# Exploring an antibody interface with a clan AA aspartic protease

The target is a bacterial clan AA aspartic protease: MGLVYADIELINAEDVALARRYVIGEDEIKKINVSMLVDTGAYNLCINESIQEQLQLPFIEKRKAQLANGHIEEYDVVGPVKVKFKNRNTVCNALVLDGSNEPLLGAIPLEDMDVLVHPLRQELIVNPEHPYFAQMKLK

The starting antibody Fv, numbered sequentially along each chain, is: VH: QVQLVQSGAEVKKPGASVKVSCKAFGYIFIIYYTHWVRQAPGQGLEWVGWIKNRLGITNYAQKFQGRVTMTRDTSISTAYMELSRLRSDDTAVYYCARGNFLYVYLDIWGQGTMVTVSS VL: DIQMTQSPSSVSASVGDRVTIACRASESKNAFFNWYQQRPGKAPQLLIYAAVFLFSGVPSRFSGSGSGTDFTLTINSLQPEDFATYYCQQYKNDRVTFGGGTKLEIK

Backbone model:
Amino acid sequence: MGLVYADIELINAEDVALARRYVIGEDEIKKINVSMLVDTGAYNLCINESIQEQLQLPFIEKRKAQLANGHIEEYDVVGPVKVKFKNRNTVCNALVLDGSNEPLLGAIPLEDMDVLVHPLRQELIVNPEHPYFAQMKLK
Amino acid sequence: QVQLVQSGAEVKKPGASVKVSCKAFGYIFIIYYTHWVRQAPGQGLEWVGWIKNRLGITNYAQKFQGRVTMTRDTSISTAYMELSRLRSDDTAVYYCARGNFLYVYLDIWGQGTMVTVSS
Amino acid sequence: DIQMTQSPSSVSASVGDRVTIACRASESKNAFFNWYQQRPGKAPQLLIYAAVFLFSGVPSRFSGSGSGTDFTLTINSLQPEDFATYYCQQYKNDRVTFGGGTKLEIK
Repeated sequence: MGLVYADIELINAEDVALARRYVIGEDEIKKINVSMLVDTGAYNLCINESIQEQLQLPFIEKRKAQLANGHIEEYDVVGPVKVKFKNRNTVCNALVLDGSNEPLLGAIPLEDMDVLVHPLRQELIVNPEHPYFAQMKLK
Repeated sequence: QVQLVQSGAEVKKPGASVKVSCKAFGYIFIIYYTHWVRQAPGQGLEWVGWIKNRLGITNYAQKFQGRVTMTRDTSISTAYMELSRLRSDDTAVYYCARGNFLYVYLDIWGQGTMVTVSS
Repeated sequence: DIQMTQSPSSVSASVGDRVTIACRASESKNAFFNWYQQRPGKAPQLLIYAAVFLFSGVPSRFSGSGSGTDFTLTINSLQPEDFATYYCQQYKNDRVTFGGGTKLEIK
């Protein structure tokens, strides 16, 4: 089974709010394009220290998280971060992994963006049943 | 170990309701869907619907719309299916199954719950 | 509604035989296809996802092929544990549809 990577834009959502209020210029909004591993075995959006150095996301808390191997480790939680993929976006927090770890696009942001893996190309696509907007039934 | 464990067999009269439970073990419940699939004796598989475990959003097969309710309790990693106004042709084994929402397949199945509706 | 036509409804075969099972969908655009095995008295198990990919732990004698509306499951060199019922499944329009099943019996 092959790994699926997606080209994701990560944007400091605090900077977006500051720019909207004219506290900073739009050219000062910190953002980065990264290739992220699509990983439904992970719960959260996960970034590494290098990405965090570039985004300068506000620190929120330390949190214990259970790894795939069952070990519990403590990570910084930072955010809010705006996550963009094609015409989809969502806002969430991120765990900061040790600098050697690749960034992960976990189940929560994936579900909120209403995306699927294309069966033959093995790549992340927007849900073709909802090509223009993410959709959820509220009731 | 990863598994789904369902509640025991039920015998009901026509017009009654039945509620089947499906408890998840060994995986993070809220990052999957739970599907319900039934199989009448000697017959094939029939999809009843799914629930998004995190969000509680449901989607039911048209045949069951108005008679089925799917819920979950995330605190105990358990999904439920309730079928009302039972008829004799609702007699079947009811399975729950774990859904992968990205690839849209059902990779872990419960052992099944026999529901018998006798007139 | 999507219709899944699965053929044959049953087949008799011997250990060592090659068997091919077919499934036809009424619609294919934006659809996903999977195959399941159900042994007698057991819950179904996933064999093939996305029409062609073997699920983890599935023996290589199983293979899937097809595109559009026409899909096949092939079992090379049947083993005693392969005598079961096989179902195709489509996901489309946020809904799941199963084929009618193919019962594989020992000759």

All structures here are modeled, and every effect on binding is an estimate untested by experiment.

## 1. Heavy-chain Lys52

How should a mutant with glutamate in place of heavy-chain Lys52 rank against the starting design, our first baseline? Far below it in predicted binding. This CDR-H2 lysine only grazes the target's Glu111, and the mutant cannot be placed reliably on the target. A negative charge beside that acid is probably repelled.

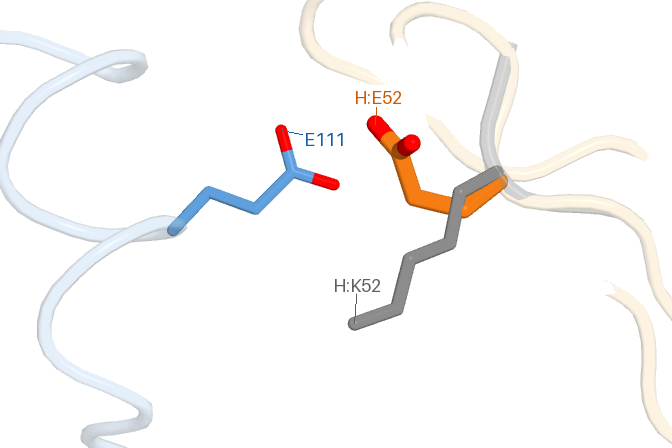
Glutamate (orange) in place of heavy-chain Lys52 (gray), overlaid on the baseline pose, with target Glu111 (blue). Here and below, any dashes link polar atoms that lie close in one sampled model; only those that persist from model to model count as bonds in the text.

## 2. Heavy-chain Leu102

Would ordering histidine in place of heavy-chain Leu102 get you a better binder? No, a far worse one is predicted. This CDR-H3 leucine rests against target Thr40, Val115, Leu116 and Val117, and its backbone hydrogen-bonds to that of Val117. Histidine yields no dependable complex, perhaps because its polar ring suits this mostly hydrophobic patch poorly.

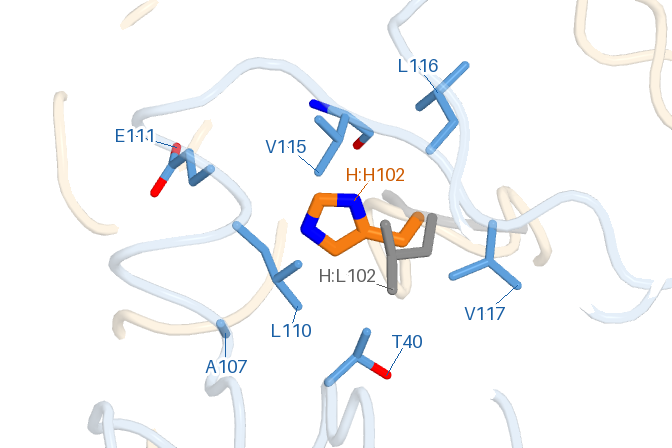
Histidine in place of heavy-chain Leu102, with target Thr40, Val115, Leu116 and Val117.

## 3. Heavy-chain Leu102

Does asparagine in place of heavy-chain Leu102 help or hurt? It hurts predicted binding severely. Again, no convincing bound arrangement emerges. Asparagine is near leucine in size, which suggests that the surface around target Val115 and Val117 needs nonpolar character as well as filling.

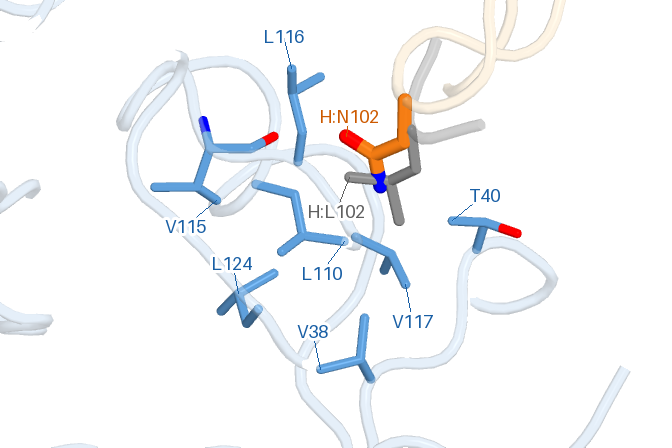
Asparagine in place of heavy-chain Leu102, with target Val38, Thr40, Val115 and Val117.

## 4. Heavy-chain Asn100

Does threonine in place of heavy-chain Asn100 make a better binder? No, it is expected to make a much worse one. The CDR-H3 asparagine merely brushes target Thr40, yet the mutant has no trustworthy pose. So faint a contact cannot explain the loss, though threonine's branching might distort the loop.

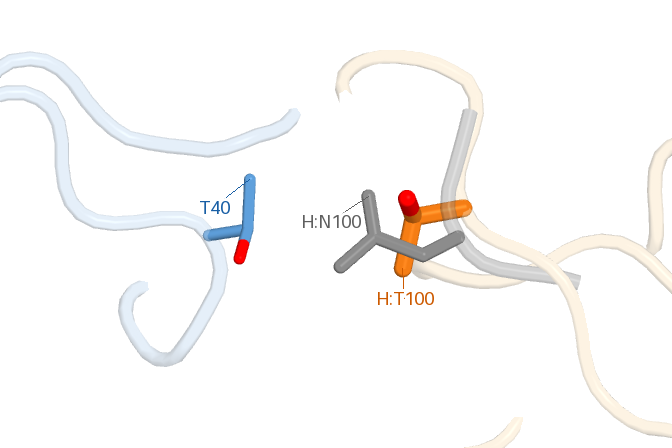
Threonine in place of heavy-chain Asn100, with target Thr40.

## 5. Heavy-chain Asn100

Is binding worse or better with histidine in place of heavy-chain Asn100? Better, by prediction, and this mutant becomes the baseline. Histidine both packs against and hydrogen-bonds to target Thr40, plausibly because its ring reaches farther than asparagine or threonine.

Elsewhere, heavy-chain Lys52 gains a salt bridge to target Asp114, the heavy-chain Gly56 backbone hydrogen-bonds to target Lys137, and heavy-chain Ile57 meets target Gln135. Heavy-chain Leu55 leaves target Met136.

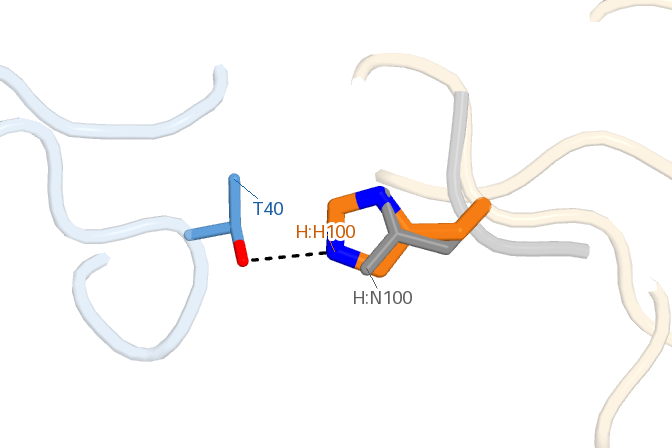
Histidine in place of heavy-chain Asn100, with target Thr40.

## 6. Light-chain Tyr49

Does glutamine in place of light-chain Tyr49 do anything to binding? Not really: it is predicted to be neutral, so tyrosine stays. Either side chain at this framework position lies against target Met1, so the ring seems unnecessary. Some contacts elsewhere, including the heavy-chain Lys52 salt bridge, disappear without apparent cost.

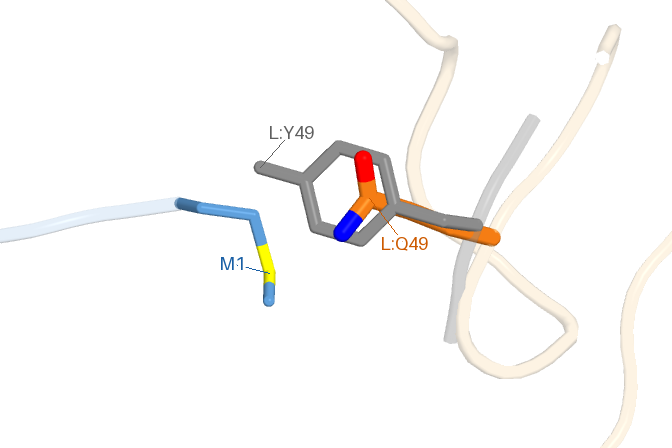
Glutamine in place of light-chain Tyr49, with target Met1.

## 7. Heavy-chain Phe101

Where should methionine in place of heavy-chain Phe101 rank against the baseline? Above it in computed binding, so the mutation is carried forward. Methionine keeps phenylalanine's contacts with target Thr40, Ala107 and Glu111 but gives up Leu110, while heavy-chain Leu102 loses target Leu116. These losses do not explain the gain; a flexible side chain may simply fit more comfortably beside the target's helix.

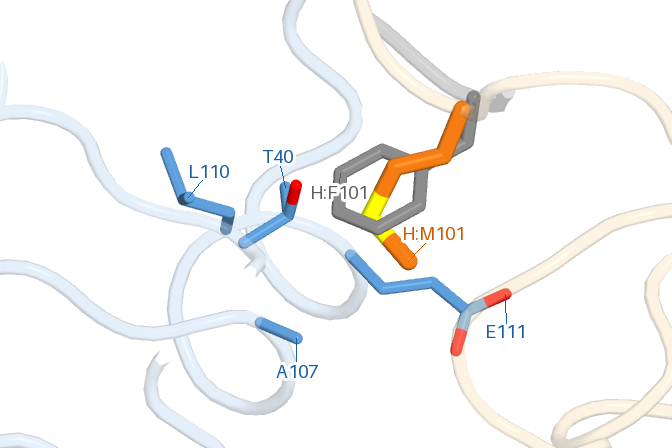
Methionine in place of heavy-chain Phe101, with target Thr40, Ala107, Leu110 and Glu111.

## 8. Heavy-chain Leu102

Would you get a better binder by ordering serine in place of heavy-chain Leu102? No, the prediction is for a much weaker one. Serine retains the packing and backbone hydrogen bond with target Val117 but loses Thr40 and Val115, and heavy-chain Met101 also parts from Thr40. Backbone pairing apparently cannot make up for the missing hydrophobic side chain.

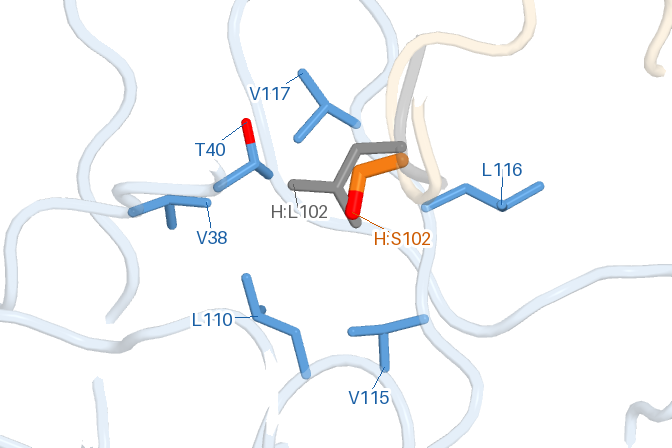
Serine in place of heavy-chain Leu102, with target Thr40, Val115, Leu116 and Val117.

## 9. Light-chain Asn30

Does isoleucine in place of light-chain Asn30 help or hurt? Neither, as modeled, and the baseline stands. The CDR-L1 asparagine touches target Pro128, and isoleucine adds His118 and Pro119. Light-chain Asn93 gains a backbone hydrogen bond to target Glu129, while light-chain Asp94 loses a hydrogen bond to target Asn127. Broader contact need not mean a better design.

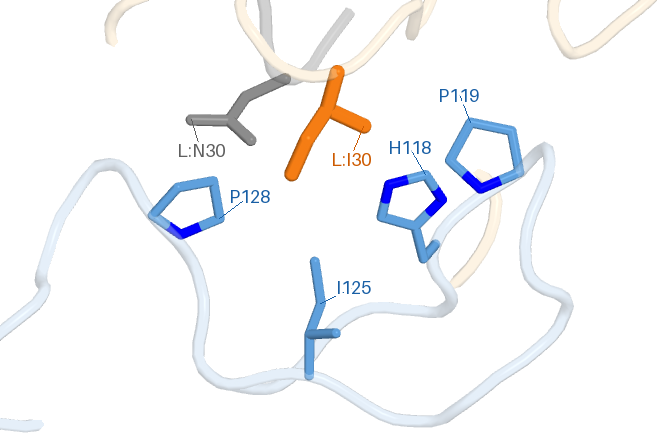
Isoleucine in place of light-chain Asn30, with target His118, Pro119 and Pro128.

## 10. Light-chain Phe53

Does valine in place of light-chain Phe53 improve the binder? No, predicted binding is about the same, and phenylalanine remains. The ring lies against target Gln122, whereas valine meets target Met1. Neither CDR-L2 contact seems decisive.

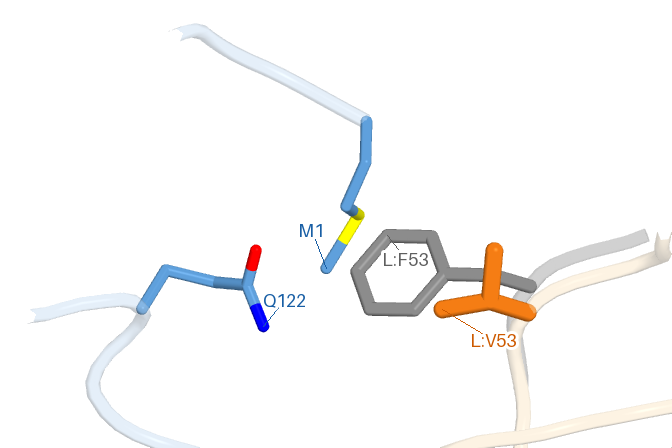
Valine in place of light-chain Phe53, with target Met1 and Gln122.

## 11. Heavy-chain Leu55

Is binding worse or better with phenylalanine in place of heavy-chain Leu55? It is predicted to be worse. The ring trades leucine's contact with target Glu111 for Met136. Heavy-chain Lys52, Gly56 and Ile57 lose their respective links to target Asp114, Lys137 and Gln135, suggesting that the extra bulk shifts CDR-H2.

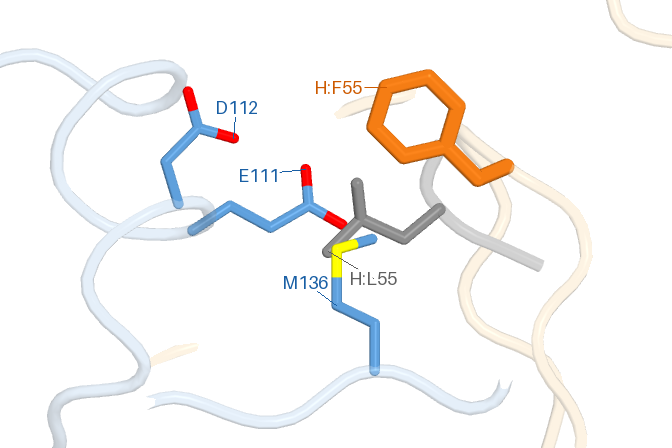
Phenylalanine in place of heavy-chain Leu55, with target Glu111, Asp112 and Met136.

## 12. Light-chain Phe32

Does serine in place of light-chain Phe32 affect binding at all? Yes, it greatly weakens modeled binding. Phenylalanine spans target Leu116, Val117, His118 and Pro119, while serine scarcely reaches Pro119. The heavy-chain Gly56 hydrogen bond also goes. This stretch of the target seems to need a broad ring covering it.

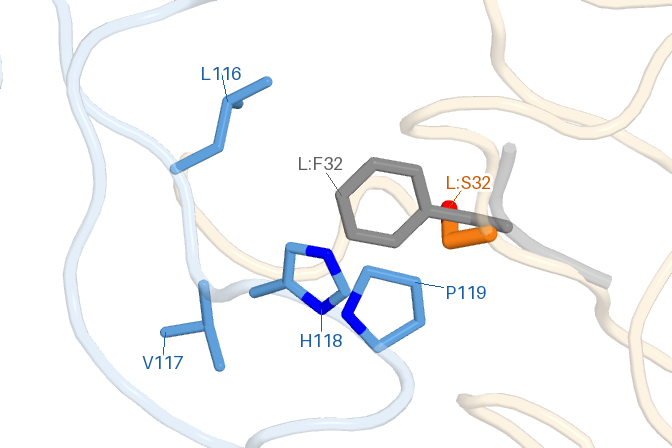
Serine in place of light-chain Phe32, with target Leu116 through Pro119.

## 13. Heavy-chain Leu55

How should tyrosine in place of heavy-chain Leu55 rank against the baseline? Far below it in expected binding. Tyrosine keeps the contact with target Glu111 and adds a hydrogen bond to Asp112, but sheds the same neighboring CDR-H2 contacts as phenylalanine. The new bond apparently cannot repay the cost of accommodating a ring.

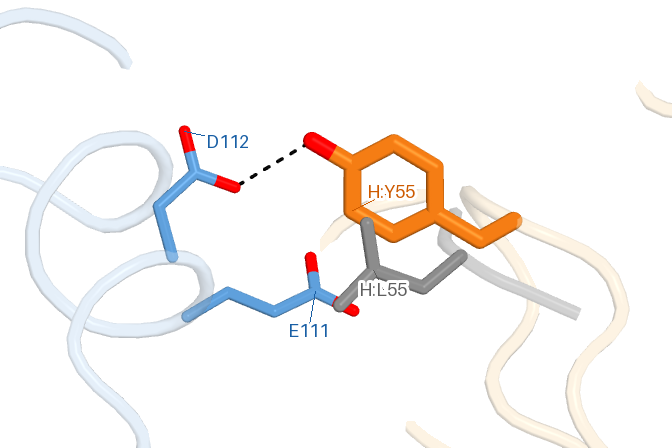
Tyrosine in place of heavy-chain Leu55, with target Glu111 and Asp112.

## 14. Heavy-chain Ile30 and Met101

Would ordering methionine in place of heavy-chain Ile30, together with asparagine in place of heavy-chain Met101, give you a better binder? No, a worse one is predicted. Isoleucine's packing against target Tyr43 gives way to glancing contacts with Tyr43 and Glu111. At position 101, packing against target Thr40, Ala107 and Glu111 dwindles to light touches on Thr40, Ala107, Val115 and Leu116. Both sites loosen, so neither mutation can be singled out.

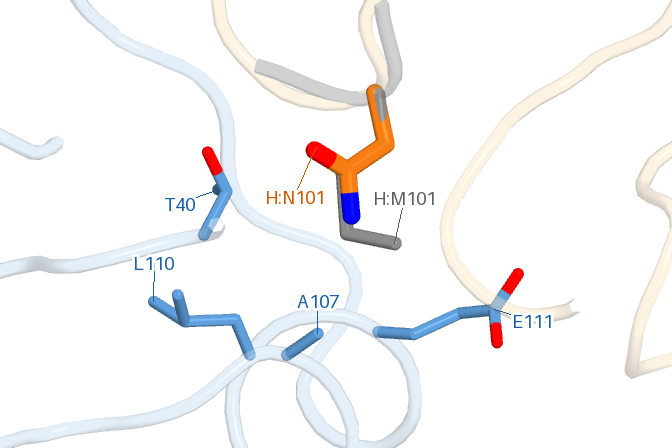
Asparagine in place of heavy-chain Met101, with target Thr40, Ala107 and Glu111.

## 15. Heavy-chain Ile31 and Leu55

Does histidine in place of heavy-chain Ile31, with tyrosine in place of heavy-chain Leu55, help or hurt? The pair hurts predicted binding. Histidine preserves isoleucine's packing against target Tyr43 and Ala107 and adds a hydrogen bond to the Thr40 backbone. Tyrosine meets target Glu111, Asp112 and now Met136, but the neighboring CDR-H2 contacts are lost again. The setback is smaller than with tyrosine alone, so histidine may partly compensate, though it is untested by itself.

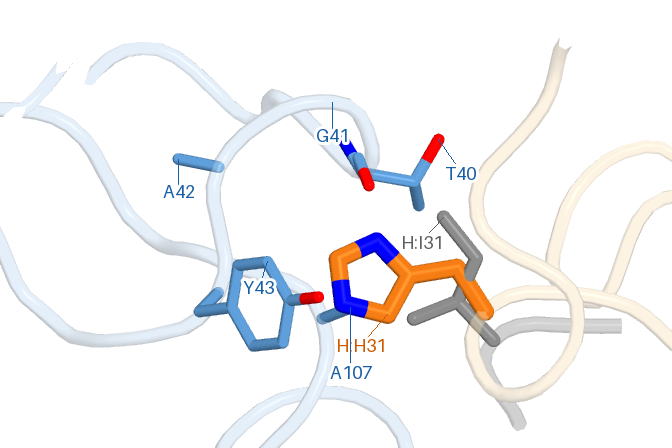
Histidine in place of heavy-chain Ile31, with target Thr40, Tyr43 and Ala107.

## 16. Heavy-chain Arg54

Does leucine in place of heavy-chain Arg54 make a better binder? No, a far worse one, by prediction. Arginine leans on target Ile108 and forms salt bridges with Glu111 and Asp112. With leucine no reliable pose is found, probably because nothing replaces the positive charge facing this acidic helix.

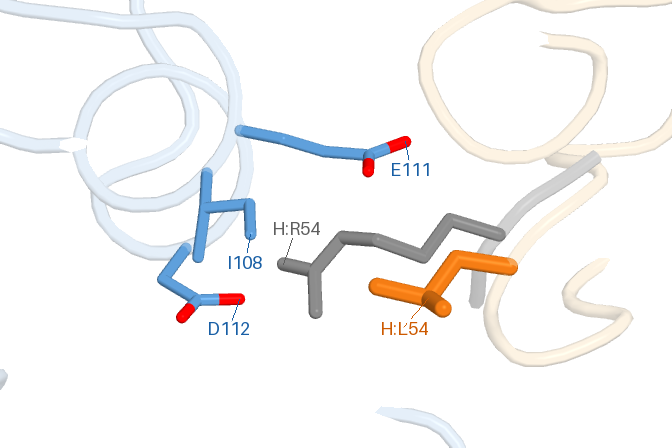
Leucine in place of heavy-chain Arg54, overlaid on the baseline pose, with target Ile108, Glu111 and Asp112.

## 17. Light-chain Phe32 and Val96

Is binding worse or better with tyrosine in place of light-chain Phe32 and leucine in place of light-chain Val96? Better, as computed, and both are kept. Tyrosine stays against target Leu116 and Val117, gives up His118 and Pro119, and hydrogen-bonds to the Val117 backbone. Position 96 has no consistent target contact before or after.

Heavy-chain Tyr103 and Val104 gain packing against target Pro119 and Leu116 respectively, and heavy-chain Lys52 swaps its salt bridge for a hydrogen bond to target Gln135. Tyrosine's hydroxyl is a tempting explanation, but leucine could act indirectly, so the credit belongs to the pair.

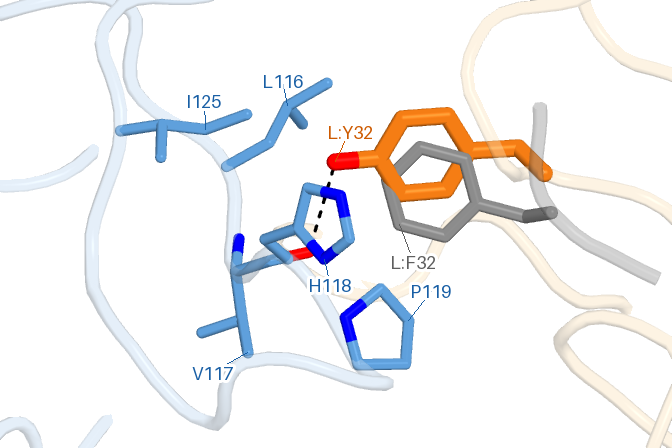
Tyrosine in place of light-chain Phe32, with target Leu116 through Pro119.

## What this target wants from a binder

The best design carries heavy-chain His100 and Met101 with light-chain Tyr32 and Leu96, and is predicted to bind far better than the start: VH: QVQLVQSGAEVKKPGASVKVSCKAFGYIFIIYYTHWVRQAPGQGLEWVGWIKNRLGITNYAQKFQGRVTMTRDTSISTAYMELSRLRSDDTAVYYCARGHMLYVYLDIWGQGTMVTVSS VL: DIQMTQSPSSVSASVGDRVTIACRASESKNAYFNWYQQRPGKAPQLLIYAAVFLFSGVPSRFSGSGSGTDFTLTINSLQPEDFATYYCQQYKNDRLTFGGGTKLEIK

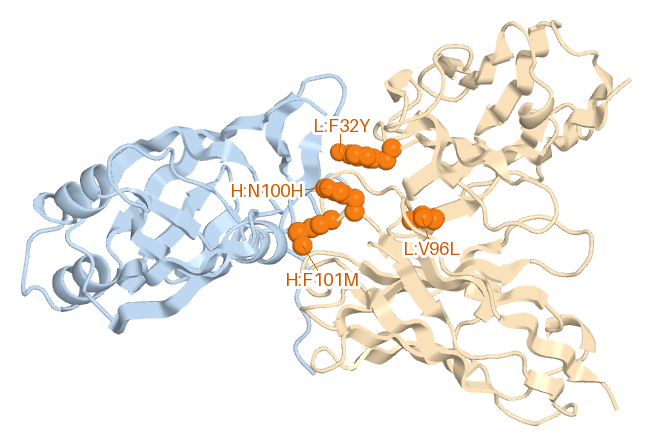
The final complex, with the target pale blue, the binder pale orange and the mutated side chains as orange spheres.

The predictions favor a hydrophobic center. Heavy-chain Leu102 fits against target Val115 and Val117, with an aromatic ring at light-chain position 32 covering the same strand. Beside them, heavy-chain position 100 does best with a histidine that hydrogen-bonds to target Thr40, and position 101 with a flexible, nonpolar methionine. In CDR-H2, they favor positively charged heavy-chain Arg54 facing target Glu111 and Asp112, along with heavy-chain Lys52 and aliphatic Leu55. Light-chain positions 30, 49 and 53 tolerate the mutations tried.

On the heavy chain, the predictions argue against polar residues at 102, threonine at 100, an acid at 52, loss of the charge at 54 and aromatic rings at 55. On the light chain, they argue against shrinking position 32 to serine.